Student: The target is BolA-like protein 1 from Clupeocephala: MLCCVRPVSSGLAFIRPLTSFRRHMEVDSRRPVEDAIRIKLTQALKPERLEVHNESHMHAVPPGSESHFRVLVVSSQFEGLPLIKCHRLVNEALKEELSSCVHALAIQAGRE

The starting minibinder is: QPSFEEIEKERIALSIAKEALEVLEEEGDEEKAERLIDRLMEMVKEDDFVYHYSFGKIFRVWEKAEELGDKELAKKAYELMEMIDEKEKSQ

Co-folded model of the target and the binder:
């Protein structure tokens, strides 16, 4: 087994493991907002299915923008919840992004 | 891919929803927020377009209306969210 290759900074060299080792989920990637959304929804909702789509390119925004997202979240945590409460859970998980960089978020939340 | 017309409709609706939230949170102007929600309800009734992006701002208007005890605004925001959700399900 390879030694630890978990960089604490983006500049660390790494030794490639025999199996794919792409487990660092850093927010300093080329898609920092998308990565943050994915991490926060995964941690908060433990989804069986998660899709995060940056739809910013469909709007009049600079290239590379991360302002418009659509998310699909399937989680057992939504069982028995009315629609409003499902949206509350997602909004609470992403409150930081929604208050700063995410201008528009479309949410599809369900059990299947 | 959405057409230019569809993107423009969502941009307009999002601007209205954002203004409704802002006047409610920053000015406490419940009457103006209600009029803006009424405008959104008319837009949703007039076509089959699903206003996905506006939903989140409308949800926050609903939350604030509940906190303020404004039953009429909360009822309208909730109904608007249900209307949008029903259109999405029919897609």
């Amino acid at each position: 087994m390879l030694c630890c290759v978990r960089p604490v900074s983006s500049g660390l060299a790494f030794i490639r493991p025999l199996t794919s080792f792409r487990r660092h989920m850093e927010v300093d990637s080329r898609r920092p907002v998308e990565d943050a959304i994915r991490i926060k929804l995964t941690q908060a909702l433990k989804p069986e299915r998660l899709e995060v789509h940056n739809e910013s390119h469909m709007h009049a925004v600079p290239p590379g923008s991360e302002s418009h997202f659509r998310v699909l979240v399937v989680s057992s945590q939504f069982e028995g919840l009315p629609l409003i409460k499902c949206h509350r859970l997602v909004n609470e998980a992403l409150k930081e992004e929604l208050s700063s960089c995410v201008h528009a978020l479309a949410i599809q939340a369900g059990r299947e | 891919q959405p057409s230019f017309e569809e993107i423009e409709k969502e941009r307009i609706a999002l601007s209205i929803a954002k203004e409704a939230l802002e006047v409610l949170e920053e000015e406490g102007d419940e009457e103006k927020a209600e009029r803006l929600i009424d405008r959104l309800m008319e837009m949703v009734k007039e076509d089959d377009f699903v206003y996905h992006y506006s939903f989140g701002k409308i949800f926050r208007v609903w939350e604030k209306a509940e906190e303020l005890g404004d039953k009429e605004l909360a009822k309208k925001a909730y109904e608007l969210m249900e209307m949008i959700d029903e259109k999405e399900k029919s897609q």

Tutor: All structures and binding effects here are predicted, not measured.

Student: Does mutating the binder's histidine 52 to alanine and aspartate 85 to histidine reduce binding?

Tutor: No, it increases predicted binding, and this becomes the parent sequence for further mutations. Position 52 still rests against target Ala106 and position 85 against target Leu83, while binder Phe59 loses target His87. These contacts don't explain the gain.

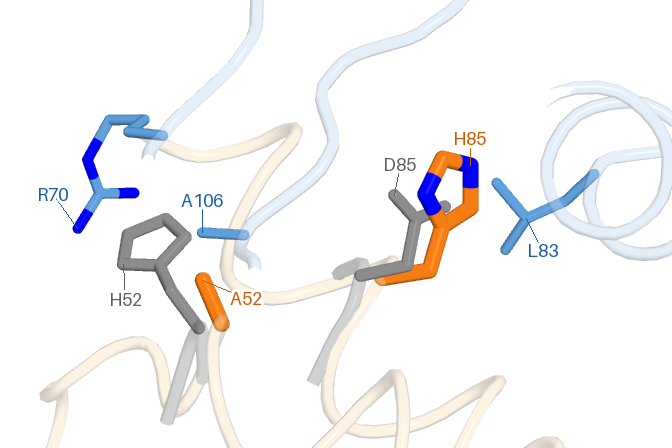
Histidine 52 to alanine and aspartate 85 to histidine, with old side chains gray, new ones orange, and target Arg70, Leu83 and Ala106 blue. Throughout, dashed lines are the polar contacts of just the one model drawn; the text follows the consensus of the predictions, so the two can differ.

Student: What consequence do isoleucine 7 to threonine and tyrosine 53 to leucine have?

Tutor: Predicted binding becomes far weaker, with no reliable bound arrangement. In the parent sequence, Tyr53 on helix 3 hydrogen-bonds to target Glu55 and contacts target His59, His68 and strand residues 104–106. Leucine lacks its ring and hydroxyl, a likely cause, though the other mutation may contribute.

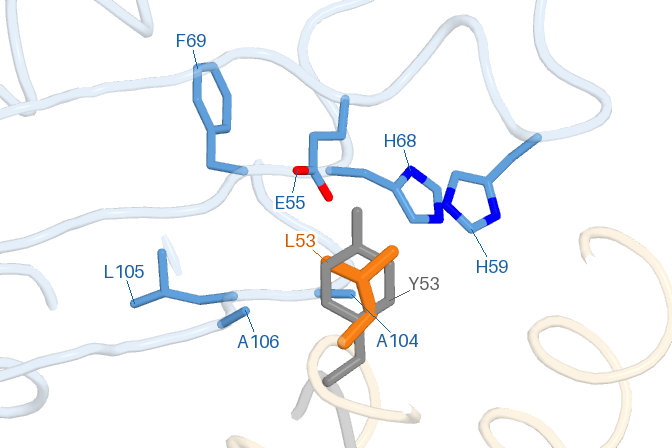
Tyrosine 53 to leucine, near target Glu55, His68 and Ala106.

Student: Classify the effect on binding of isoleucine 7 to valine and glutamate 63 to valine.

Tutor: Greatly decreased in the prediction, which cannot place the binder reliably. Binder Ile7 only grazes target Met58 and His59, whereas Glu63 forms a salt bridge with target Arg88. Losing that charge may matter, and valine also suits helices poorly.

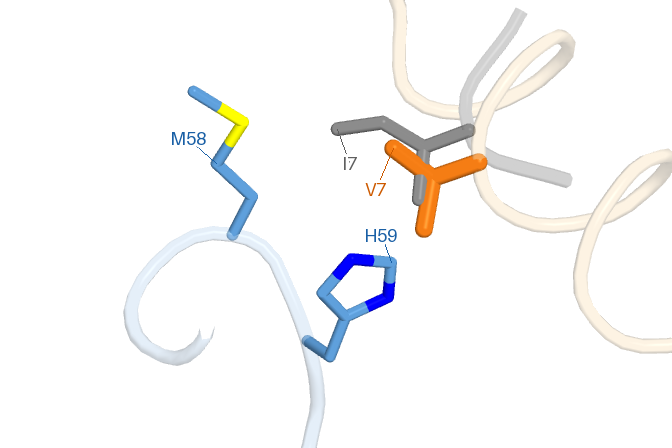
Isoleucine 7 to valine, near target Met58 and His59.

Student: Do leucine 14 to aspartate and lysine 18 to methionine reduce binding?

Tutor: Yes, predicted binding falls. On binder helix 1, Asp14 turns a light touch on target His103 into a hydrogen bond, and Lys57 on helix 3 bonds to that histidine's backbone, but position 18 loses its packing there. The new bonds may not repay that loss and the cost of stripping water from aspartate.

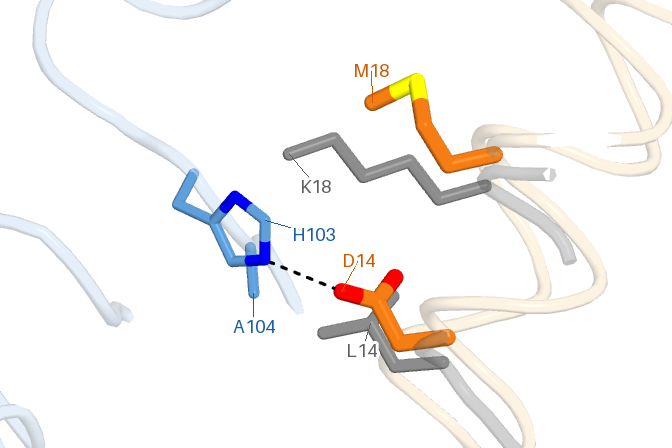
Leucine 14 to aspartate and lysine 18 to methionine, near target His103 and Ala104.

Student: What follows from phenylalanine 55 to tyrosine and tyrosine 78 to phenylalanine?

Tutor: Modelled binding becomes weaker. Position 78 keeps target Ile84, and position 55 keeps target His87 but loses Leu83, perhaps because a hydroxyl suits that nonpolar spot poorly. Binder Glu63 also approaches the similarly charged target Glu92.

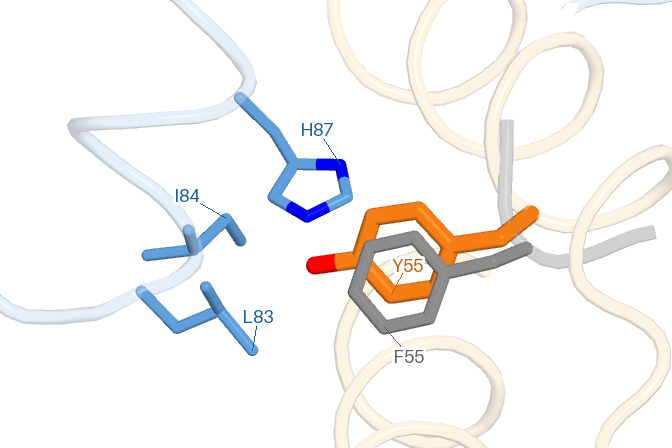
Phenylalanine 55 to tyrosine, near target Leu83, Ile84 and His87.

Student: Is binding increased, decreased or unchanged by glutamate 25 to arginine and glycine 56 to asparagine?

Tutor: Greatly increased, as computed, making this the parent sequence. Where glycine has no lasting contact, Asn56 hydrogen-bonds to target Asn91, and binder Phe59 regains target His87. Position 25 stays out of contact, so asparagine seems the likelier cause, though the trial doesn't isolate it.

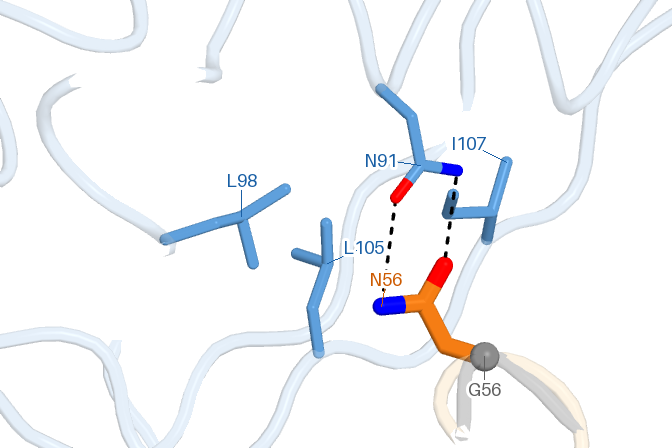
Glycine 56 to asparagine, near target Asn91, Leu98, Leu105 and Ile107.

Student: Do glutamine 1 to proline and leucine 36 to histidine reduce binding?

Tutor: No, predicted binding roughly holds, and the parent sequence stays. Position 1 gives up only a glancing contact with target Met58, and position 36, on helix 2, has no stable target contact either way.

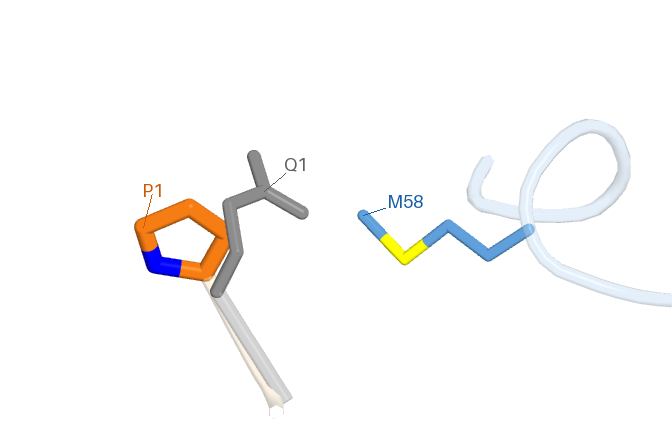
Glutamine 1 to proline, near target Met58.

Student: What consequence do proline 2 to leucine and phenylalanine 59 to leucine have?

Tutor: Expected binding becomes much weaker. Binder Phe59 spans Ile84, His87, Arg88 and Asn91 on a target helix, while leucine reaches only Ile84, suggesting that the broad ring matters. Position 2 also loosens from target Met58, and binder Leu14 loses target His103.

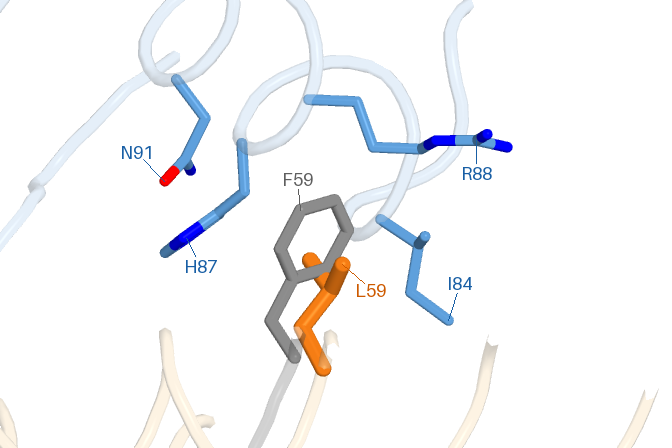
Phenylalanine 59 to leucine, near target Ile84, His87, Arg88 and Asn91.

Student: Classify the effect of glutamine 1 to lysine and arginine 60 to alanine.

Tutor: Essentially unchanged in the prediction, so neither is kept. Faint contacts disappear, from position 1 to target Met58 and from position 60 to target Asn91 and Leu98, as does binder Leu14's packing against target His103. These appear dispensable.

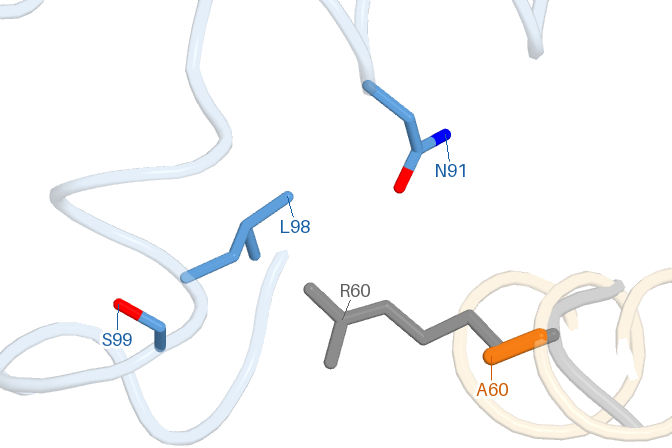
Arginine 60 to alanine, near target Asn91, Leu98 and Ser99.

Student: Do alanine 52 to proline and lysine 57 to arginine reduce binding?

Tutor: No, computed binding stays about level, and the parent sequence stands. Binder Arg57 gains a hydrogen bond to the backbone of target His103, and binder Tyr53 one to target His59, while Pro52 eases off target Ala106. The gains and losses may cancel.

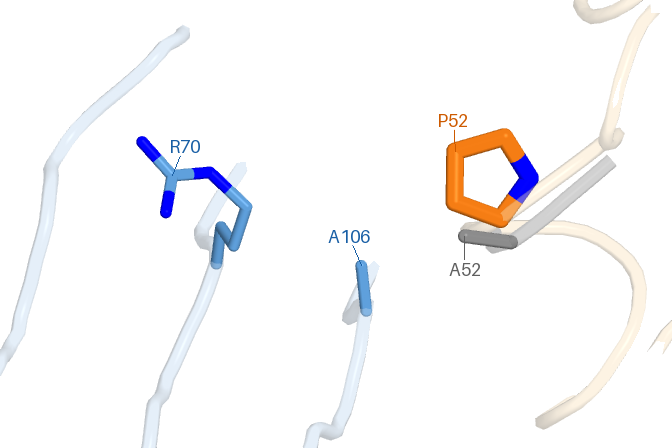
Alanine 52 to proline, near target Arg70 and Ala106.

Student: What happens with glutamine 1 to threonine and asparagine 56 to tryptophan?

Tutor: Predicted binding becomes far weaker. Tryptophan lies against target His87, Arg88 and Asn91 but forfeits asparagine's hydrogen bond, and binder Phe59 loses target His87 and Asn91. Since position 1 tolerates other mutations, crowding by tryptophan is the likelier cause. A new bond from binder Lys18 to target His103 doesn't compensate.

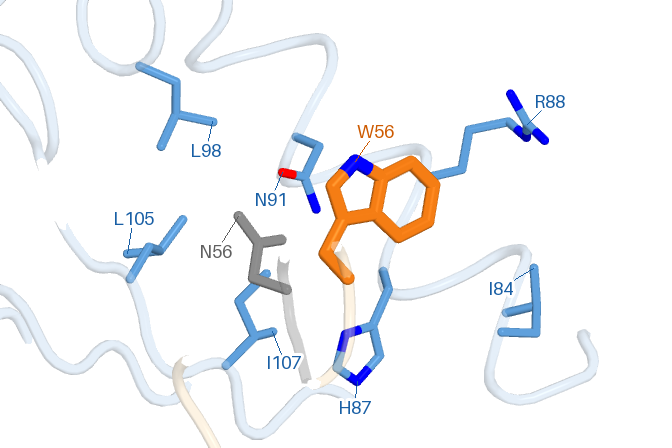
Asparagine 56 to tryptophan, near target His87, Arg88 and Asn91.

Student: How would you classify phenylalanine 59 to tyrosine with glutamate 88 to glutamine?

Tutor: Modelled binding is sharply decreased. Binder Gln88 settles closer against target Gln108, but Tyr59 loses target His87, and the salt bridge from binder Glu63 to target Arg88 breaks. The added hydroxyl may shift the ring out of a snug fit.

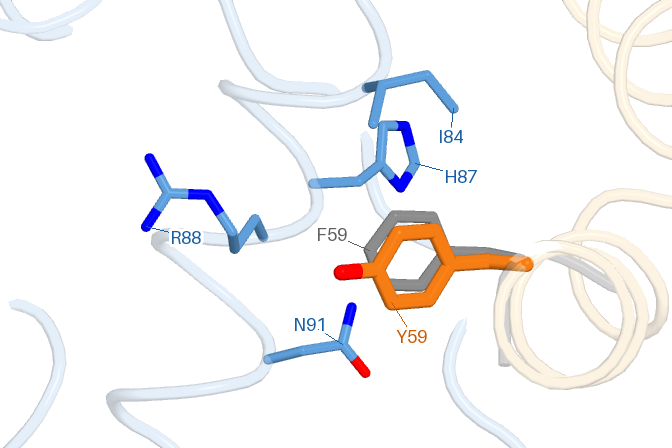
Phenylalanine 59 to tyrosine, near target Ile84, His87, Arg88 and Asn91.

Student: Do tyrosine 53 to leucine and glutamate 63 to glutamine reduce binding?

Tutor: Yes, predicted binding drops steeply. Leu53 retains target Ala104 and Ala106 but loses Glu55, His68 and Leu105, and neutral Gln63 cannot form the salt bridge with target Arg88. Either loss could be responsible.

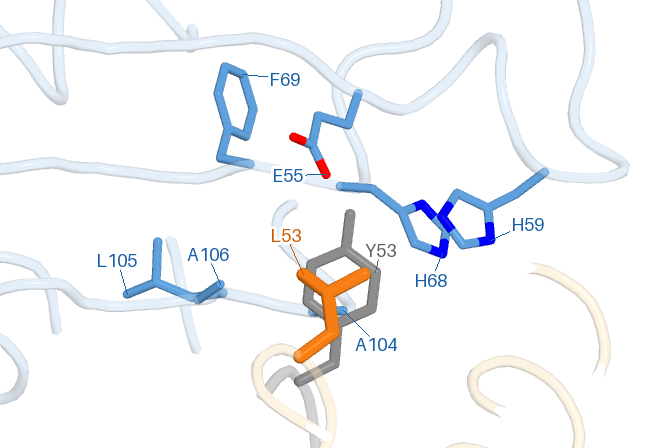
Tyrosine 53 to leucine, near target Glu55, His68 and residues 104–106.

Student: What consequence do glutamine 1 to isoleucine and leucine 14 to tyrosine have?

Tutor: Computed binding becomes much weaker. Position 14 keeps target Ala104 and trades packing against target His103 for a bond to its backbone. Binder Tyr53 gains target Phe69, and position 1 leaves target Met58. The contacts don't account for so large a drop.

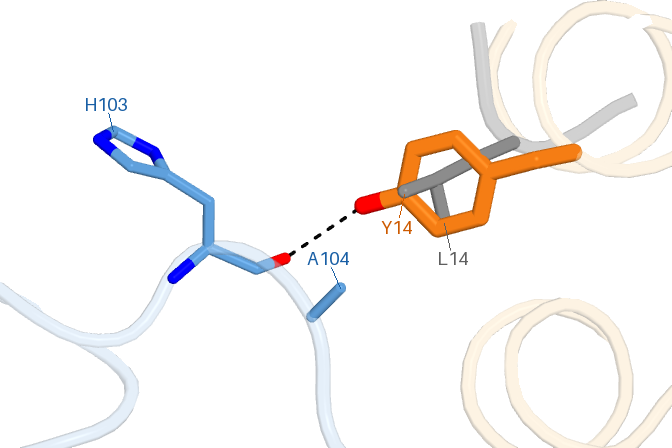
Leucine 14 to tyrosine, near target His103 and Ala104.

Student: Classify the effect of phenylalanine 59 to arginine and glutamate 88 to aspartate.

Tutor: Greatly decreased in the prediction, with no dependable complex. Binder Glu88 only skims target Gln108, so the likelier cause is putting a flexible, charged chain where the ring covers target Ile84 and its neighbors.

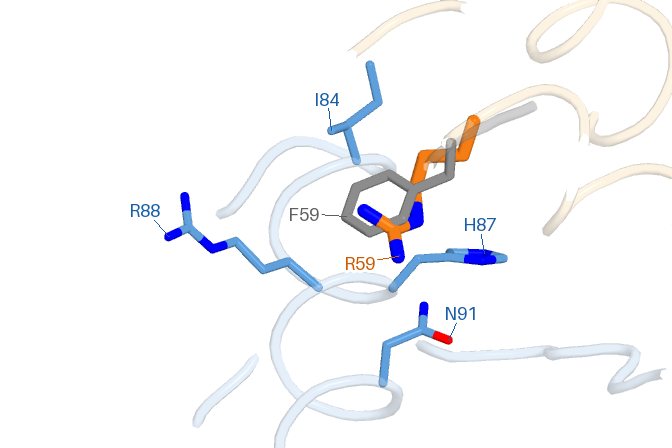
Phenylalanine 59 to arginine, near target Ile84, His87, Arg88 and Asn91.

Student: Do phenylalanine 55 to leucine and lysine 57 to methionine reduce binding?

Tutor: No, they increase predicted binding, and both enter the parent sequence. Leu55 keeps target His87 but releases Leu83, while position 57 still just brushes target His103. Binder Asn56 now also hydrogen-bonds to target His87 and nestles against it and target Ile107. A smaller neighbor may let it settle in, though neither mutation is tested alone.

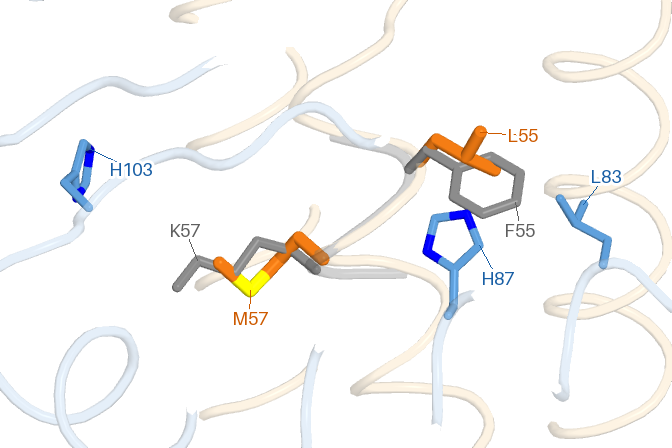
Phenylalanine 55 to leucine and lysine 57 to methionine, near target Leu83, His87 and His103.

Student: What follows from tyrosine 53 to asparagine and asparagine 56 to leucine?

Tutor: Expected binding becomes far weaker. The short Asn53 only grazes the surface tyrosine covers and loses the bond to target Glu55. Leu56 contacts target Leu98 and Leu105 but cannot hydrogen-bond to target His87 or Asn91. Both mutations plausibly hurt.

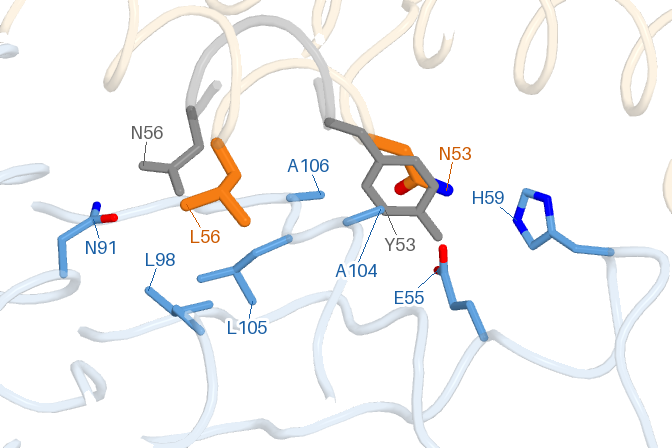
Tyrosine 53 to asparagine and asparagine 56 to leucine, near target Glu55, Asn91, Leu98 and Leu105.

Student: Which design is best overall?

Tutor: The one carrying glutamate 25 to arginine, histidine 52 to alanine, phenylalanine 55 to leucine, glycine 56 to asparagine, lysine 57 to methionine and aspartate 85 to histidine. It is predicted to bind far better than the start, with a confidently modelled interface.

Its sequence is: QPSFEEIEKERIALSIAKEALEVLREEGDEEKAERLIDRLMEMVKEDDFVYAYSLNMIFRVWEKAEELGDKELAKKAYELMEMIHEKEKSQ

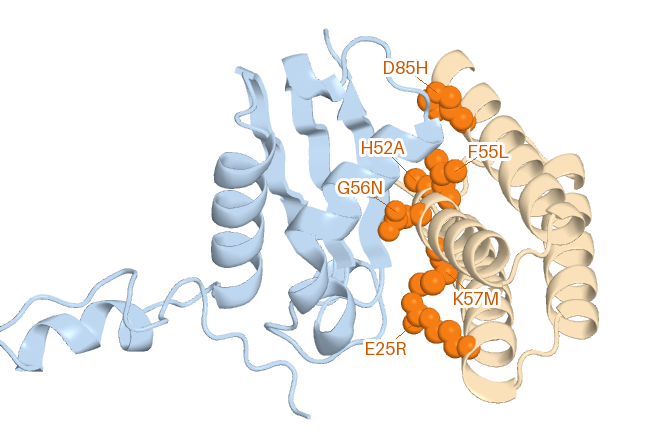
The final complex, with the target pale blue, the binder pale orange and the mutated side chains as orange spheres.

Student: What does this target want from a binder?

Tutor: The predictions favor an interface centered on binder helix 3. Tyrosine at 53 covers the target strand and bonds to target Glu55, a compact polar asparagine at 56 bonds to target His87 and Asn91, and phenylalanine at 59 lies along the target helix. Leucine at 55 is favored together with methionine at 57. Around them, binder Trp62, Tyr78, Met81 and His85 cover the nonpolar patch at target Leu83 and Ile84, while binder Leu14 and Lys18 meet target Ala104 and His103.

Because the mutations come in pairs, the warnings are inferences. The predictions disfavor shrinking Tyr53, bulky or nonpolar replacements for Asn56, leucine, tyrosine or arginine at 59, and aspartate or tyrosine at 14. They also favor keeping binder Glu63, although its salt bridge is not among the final contacts. An added hydrogen bond alone is no assurance of better predicted binding.